Student: How can a small helical binder grip a surface that mixes oily side chains with polar loops? It has to cover the oily parts and also replace the hydrogen bonds to water that it takes from the polar ones. Our target is a STAS domain-containing protein from Maribacter.

The target sequence is: MKINIIVLLIKNKPNKIMATEIKEINGMFQIVGSITSANCHAIKSHLESTLVTGKDLLLSIEKVISIDASGAFILEALYKKAGLENLVISIFGLENDDIQEVMSTTKTRYILSNDRV

The starting minibinder is: MPLSRRDLRRIIRLIRRDMREAGREIRRRLRRRGRPTPEDRELIASYRFLEAMLQRFRRQLRRRRQ

The two are predicted to dock like this:
Amino acid sequence: MKINIIVLLIKNKPNKIMATEIKEINGMFQIVGSITSANCHAIKSHLESTLVTGKDLLLSIEKVISIDASGAFILEALYKKAGLENLVISIFGLENDDIQEVMSTTKTRYILSNDRV
Amino acid sequence: MPLSRRDLRRIIRLIRRDMREAGREIRRRLRRRGRPTPEDRELIASYRFLEAMLQRFRRQLRRRRQ
Repeated sequence: MKINIIVLLIKNKPNKIMATEIKEINGMFQIVGSITSANCHAIKSHLESTLVTGKDLLLSIEKVISIDASGAFILEALYKKAGLENLVISIFGLENDDIQEVMSTTKTRYILSNDRV
Repeated sequence: MPLSRRDLRRIIRLIRRDMREAGREIRRRLRRRGRPTPEDRELIASYRFLEAMLQRFRRQLRRRRQ
């Protein structure tokens, strides 16, 4: 069992200085920091490499402090790609207040799992 | 899952806001350095991505004609 930590040290907005990290622990990815125009394509590319191996994707964005429209649409694209390949993606983030406004506005919140289980 | 005209307008406004912010940052970085870094190129690619999404949503809004 391996723990992989990938740090995407991407310059954030002037008022936000937190580096964005992607952690992988026991097959679950966690993003800490921001998902923005500056890093969303790199994030998608990294997570897509897991889907190419034919594995389901477990992703937490519970510790994301900021997301923009690019980030929301990139996550939605990843979600739809998994469905087209008959793989399951589970994106945890329904308790993260920092992302709800953007994801609700862009109509991408549905990808955060069906919380009516 | 159809998007209403109201939803499309809200999405378009958000994209335009984010493009304005990204555009300002791109101009600031290029003015300061003169040449794009790999990070600058990622930001430019995201701006172009948002531009494409904006065009798609604007086309959808025109089709709704309500």

Tutor: Every structure and binding outcome here comes from a model, and none is measured. The starting design cannot be placed on the target with confidence. Each mutant is built on the best design so far and compared with it.

Student: What does Asp7Tyr do in the binder's first helix?

Tutor: It gives a predicted loss. An acid becomes a large aromatic side chain, but neither version docks reliably, so contacts cannot explain the result.

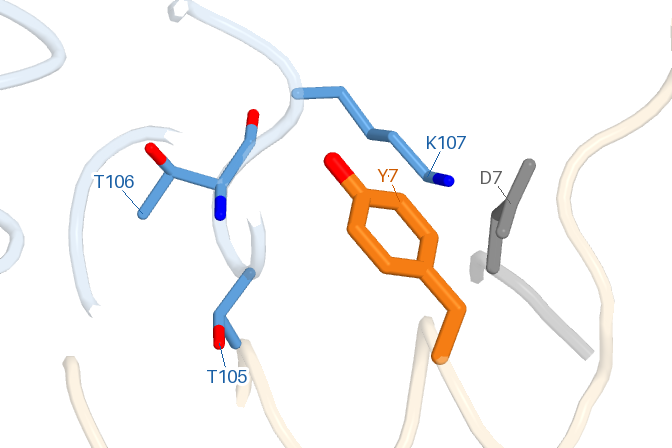
Asp7Tyr near target Thr105, Thr106 and Lys107, with the old side chain gray, the new one orange and target residues blue, as in all close-ups. These views use one predicted model apiece and draw its polar contacts as dashes; the description keeps to bonds found in a majority of the models.

Student: And a smaller hydrophobic residue, Asp7Val?

Tutor: That mutant is also a poorer predicted binder. Its placement remains uncertain, leaving no interface to interpret.

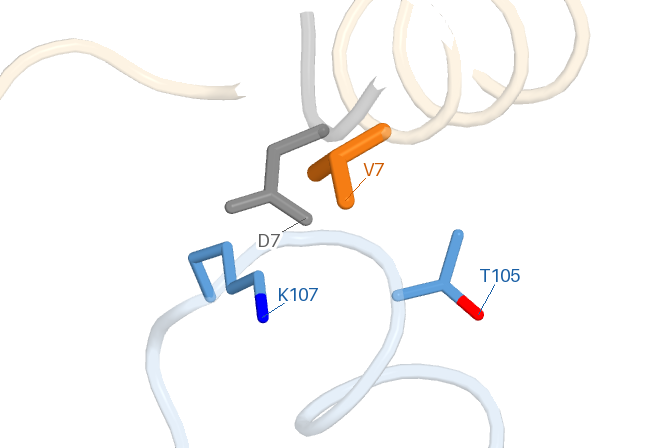
Asp7Val near target Thr105 and Lys107.

Student: What about reversing the charge with Asp7Lys?

Tutor: The modelled interaction gets weaker, again without a trustworthy pose. All three replacements remove a negative charge, which may be what matters. We keep Asp7.

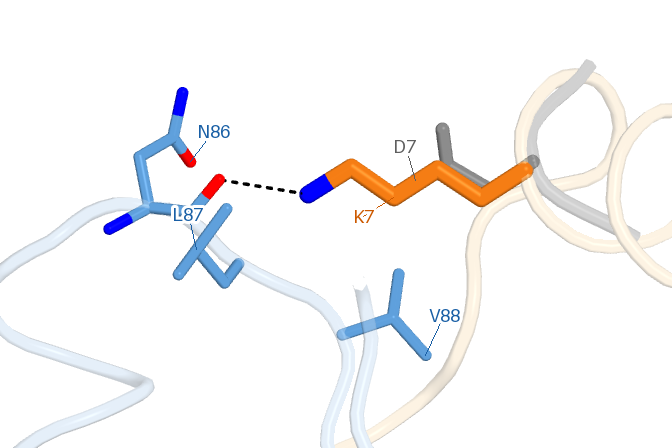
Asp7Lys near target Asn86, Leu87 and Val88, with the old binder laid onto the new pose.

Student: How does Met53His fare in the second helix?

Tutor: It brings a large predicted gain and becomes the best design so far. The binder now has a credible pose, with His53 resting against the target's Phe73. A compact ring may suit that aromatic neighbor better than flexible methionine does, though there is no reliable earlier pose for comparison.

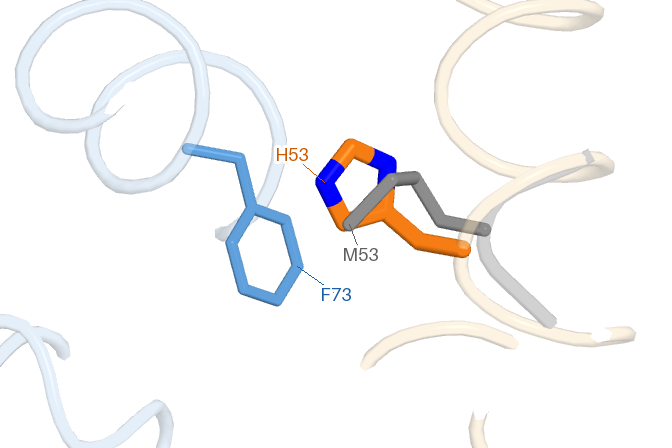
Met53His beside target Phe73.

Student: With His53 carried forward, what happens with Arg29Leu in the first helix?

Tutor: It is predicted to weaken binding. Arg29 only grazes the target's Lys11, and leucine finds no lasting partner. The binder's Glu25 also loses contact with target Pro14. These small changes do not clearly explain the loss.

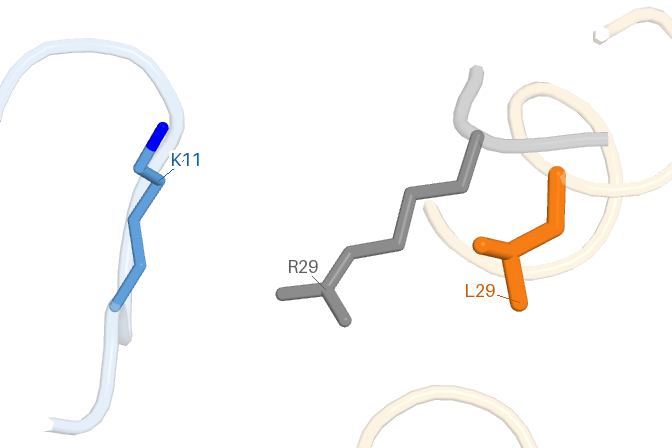
Arg29Leu near target Lys11.

Student: What about Phe49Val in the second helix?

Tutor: That is a large predicted loss. Phe49 lies against the target's His41, Phe73 and Ile74, whereas the valine mutant has no dependable placement. Valine is hydrophobic too, but probably too small to span the surface that the ring covers.

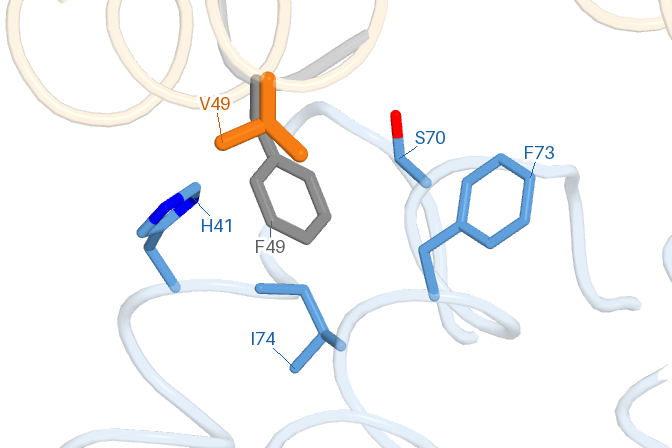
Phe49Val among target His41, Ser70, Phe73 and Ile74.

Student: Returning to position 53, what does His53Lys do?

Tutor: The modelled interaction gets much weaker. Lysine still touches target Phe73, but the binder's Glu25 parts from target Pro14, and its Glu42 from target His41. Reaching Phe73 is apparently not enough. Both lysine and methionine are long and flexible, so histidine's ring shape may be its advantage.

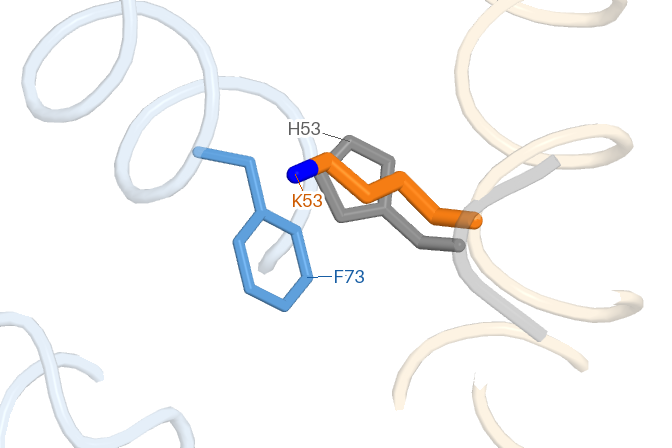
His53Lys beside target Phe73.

Student: Suppose we put histidine in the first helix, with Ile15His?

Tutor: The result is a far poorer predicted binder. Ile15 also leans on target Phe73, and with histidine there the pose becomes uncertain. This spot probably needs a nonpolar side chain. What suits one neighbor of Phe73 need not suit another.

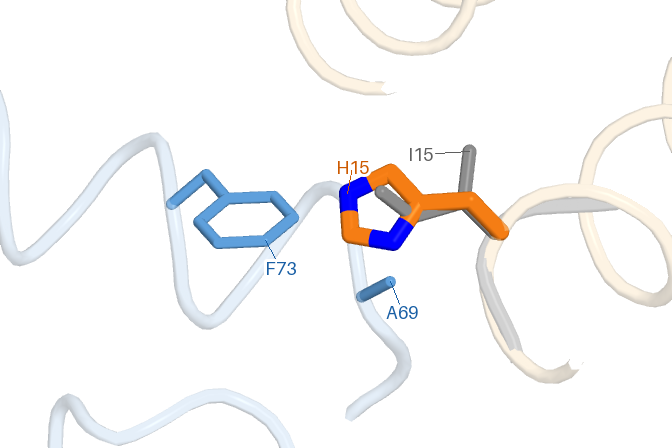
Ile15His near target Ala69 and Phe73, with the mutant laid onto the earlier design's pose.

Student: What comes of Ser46Gln in the second helix?

Tutor: It is predicted to weaken binding greatly. Ser46 nestles against target Ser37 and hydrogen bonds to both that residue's backbone and target His41. The glutamine mutant cannot be docked with confidence. Glutamine can form hydrogen bonds too, but it is probably too long for such close quarters.

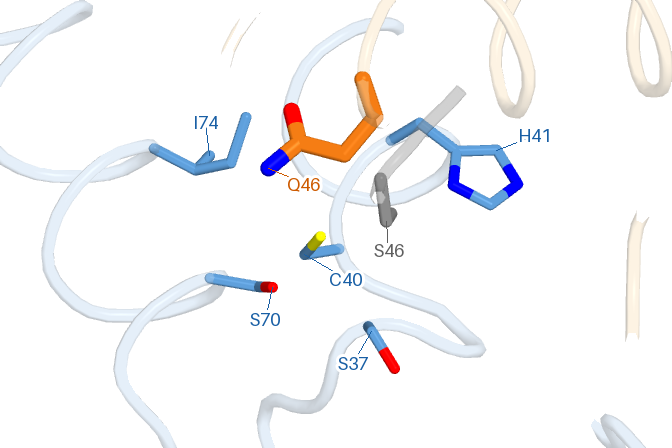
Ser46Gln among target Ser37, Cys40, His41, Ser70 and Ile74.

Student: And Leu3Glu, in the loop at the binder's N-terminus?

Tutor: It causes a large predicted loss. Leu3 lies against target Lys107, which glutamate hardly reaches. The contacts of binder Glu25 with target Pro14 and binder Glu42 with target His41 also disappear. An acid near a lysine sounds attractive, but lysine has a hydrocarbon stem, and leucine may be the better partner for it.

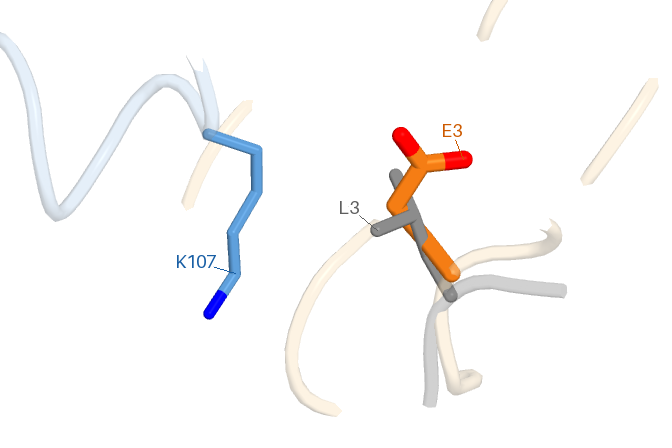
Leu3Glu near target Lys107.

Student: What does shortening an acid in the first helix do, as in Glu25Asp?

Tutor: The modelled interaction weakens. Glu25 rests on target Pro14, while aspartate only brushes target Asn12. With one less methylene group, it seems unable to reach the proline.

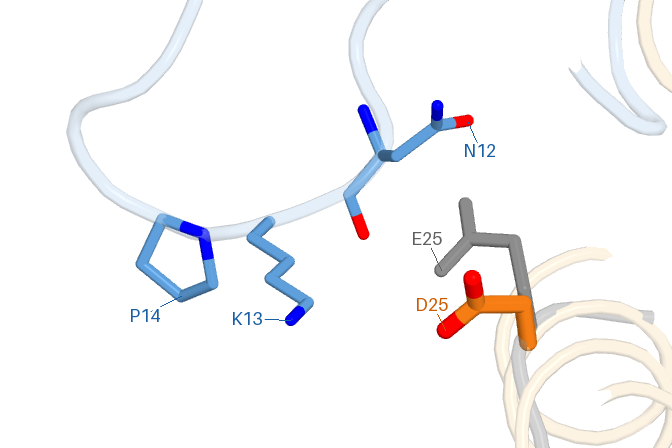
Glu25Asp near target Asn12, Lys13 and Pro14.

Student: How about Arg29Tyr?

Tutor: Predicted binding is essentially unchanged, so Arg29 stays. Like leucine, tyrosine gives up the faint touch on target Lys11, and binder Glu25 leaves target Pro14. This time, however, the binder's Leu43 gains contact with target Ala38, which might compensate.

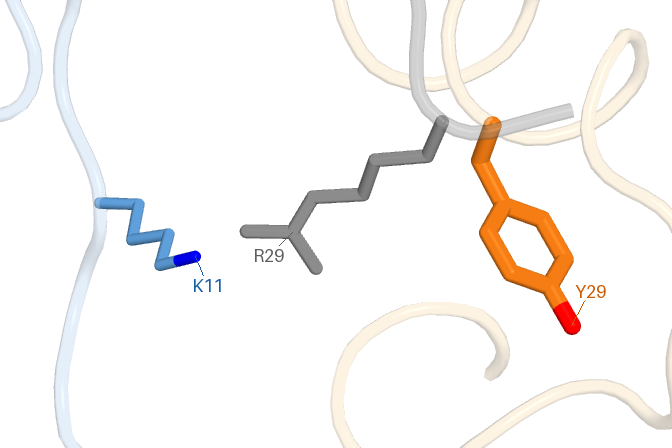
Arg29Tyr near target Lys11.

Student: What happens with Ala22Thr in the first helix?

Tutor: It is predicted to strengthen binding, and joins His53 in the best design so far. Ala22 has no persistent target contact, whereas threonine sits against target Ser37 and hydrogen bonds to it. Binder Leu43 also meets target Ala38. Threonine's added reach and hydroxyl group plausibly suit this polar loop.

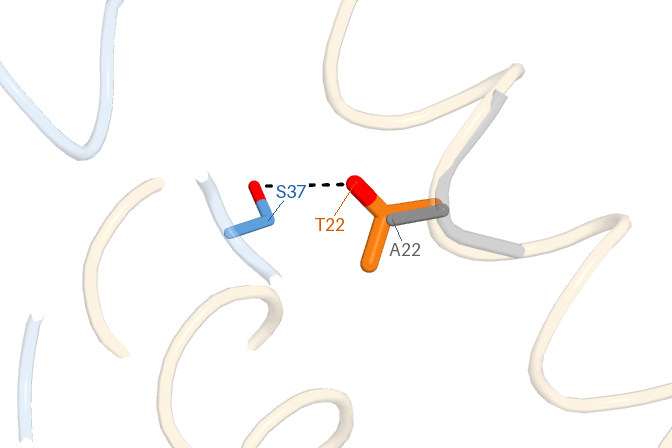
Ala22Thr beside target Ser37.

Student: On that design, what does Asp7Glu do?

Tutor: It makes no appreciable difference to predicted binding, and we keep Asp7. Both acids touch target Lys107 and form a salt bridge with it. Charge appears to matter more than length here. That fits the earlier losses with tyrosine, valine and lysine, although those mutants had no reliable poses to confirm it.

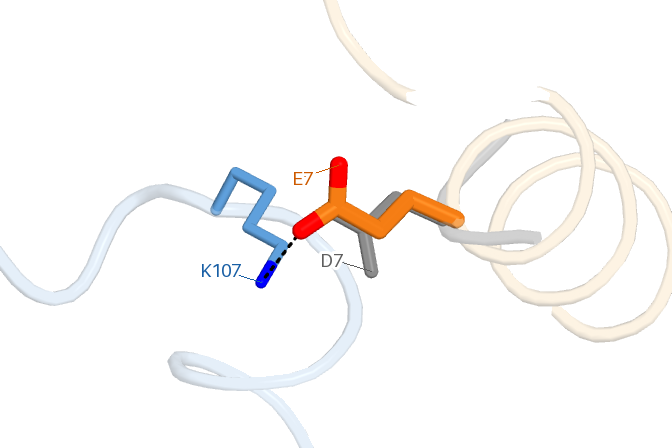
Asp7Glu beside target Lys107.

Student: What about adding a methyl group with Ser46Thr?

Tutor: This mutant is a poorer predicted binder. Threonine keeps the contact with target Ser37 and the hydrogen bond to His41, but loses the bond to the Ser37 backbone. Binder Glu42 also loses contact with target Ala38 and Asn39, and its bond to the Cys40 backbone. In exchange, binder Ile11 meets target Phe73, and binder Asp18 touches target Asp68 and bonds to the Ser70 backbone. The methyl may nudge the binder away from the loop, which agrees with glutamine being too large.

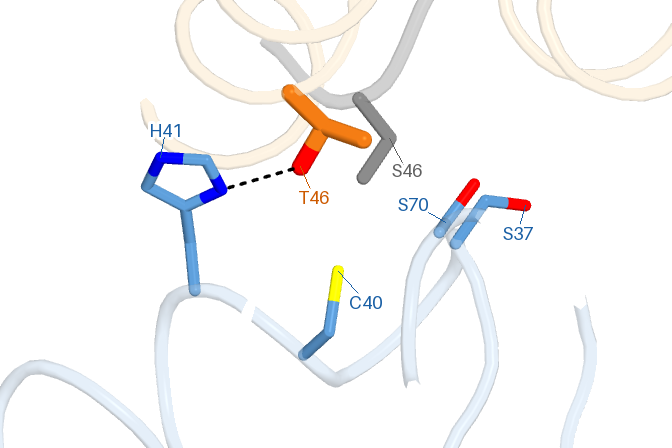
Ser46Thr among target Ser37, Cys40, His41 and Ser70.

Student: How does Leu50Glu fare in the second helix?

Tutor: Predicted binding suffers a large loss. Leu50 fits against the target's Ala69, Ser70 and Phe73, and the glutamate mutant has no convincing pose. Burying a carboxylate on that largely nonpolar patch would probably strip it of water with no positive charge to balance it.

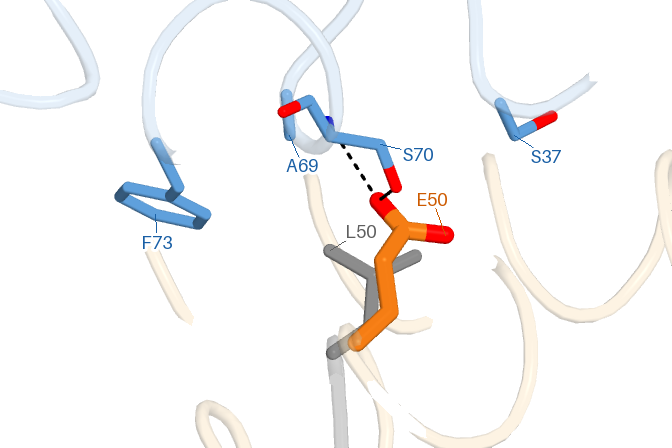
Leu50Glu among target Ser37, Ala69, Ser70 and Phe73.

Student: Does Glu25Asp behave any differently now that Thr22 is present?

Tutor: Yes, the modelled interaction now stays about the same, and Glu25 is retained. In this design, neither acid keeps a contact with the target. Glu25 has already left Pro14, so shortening it presumably has little to take away. A mutation's effect can depend on the design that receives it.

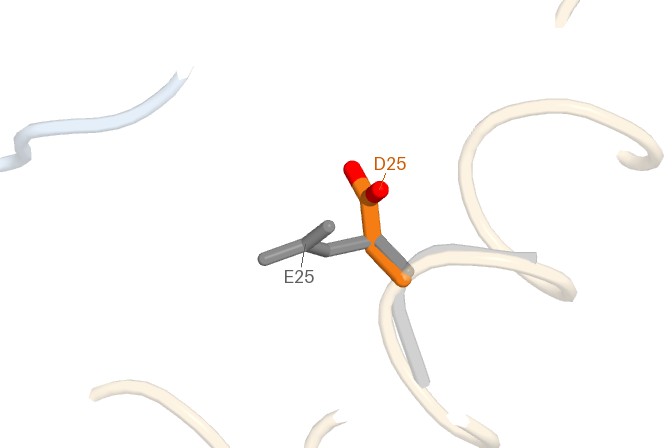
Glu25Asp, with no target residue close enough to be drawn.

Student: And Glu42Leu in the second helix?

Tutor: It makes the modelled interaction far weaker. Glu42 touches the target's Ala38, Asn39 and His41 and hydrogen bonds to the backbone of Cys40, His41 and Ala42. Leucine merely touches Ala42, and binder Leu50 loses contact with target Phe73. The carboxylate probably caps a target helix, accepting hydrogen bonds from the free NH groups of its first turn, which leucine cannot do.

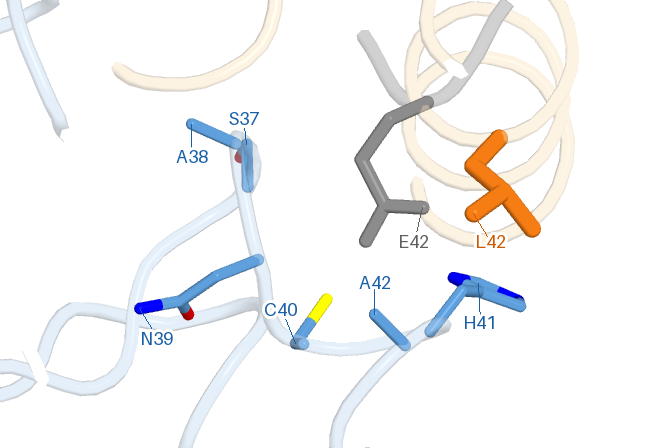
Glu42Leu near target Ser37, Ala38, Asn39, Cys40, His41 and Ala42.

Student: Which design comes out best overall?

Tutor: The one carrying Ala22Thr/Met53His. It is a far better predicted binder than the starting design, and its interface is modelled with confidence.

Its sequence is: MPLSRRDLRRIIRLIRRDMRETGREIRRRLRRRGRPTPEDRELIASYRFLEAHLQRFRRQLRRRRQ

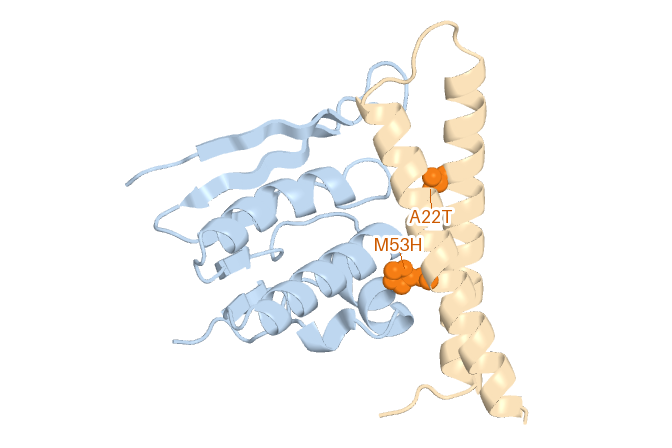
The whole final complex, with the target pale blue, the binder pale orange and side chains that differ from the start as orange spheres.

Student: So what does this target want from a binder?

Tutor: The predictions favor surrounding target Phe73 from both binder helices, with nonpolar Ile15 and Leu50, a large aromatic Phe49 and the ring of His53. Binder Phe57 touches it too, though that position is untested.

At the target's polar stretch from Ser37 to Ala42, they favor closely fitted hydrogen bonds: binder Glu42 to the backbone, a small Ser46 to Ser37 and His41, and Thr22 to Ser37. At target Lys107, they favor a hydrophobic residue at binder position 3 and either acid at position 7. Binder positions 25 and 29 are peripheral, tolerating some changes but not all.

The predictions argue against polar or charged replacements for the binder's Leu3, Ile15 and Leu50, shrinking Phe49, a long flexible side chain at position 53, enlarging Ser46, or trading the carboxylate of Glu42 for hydrocarbon.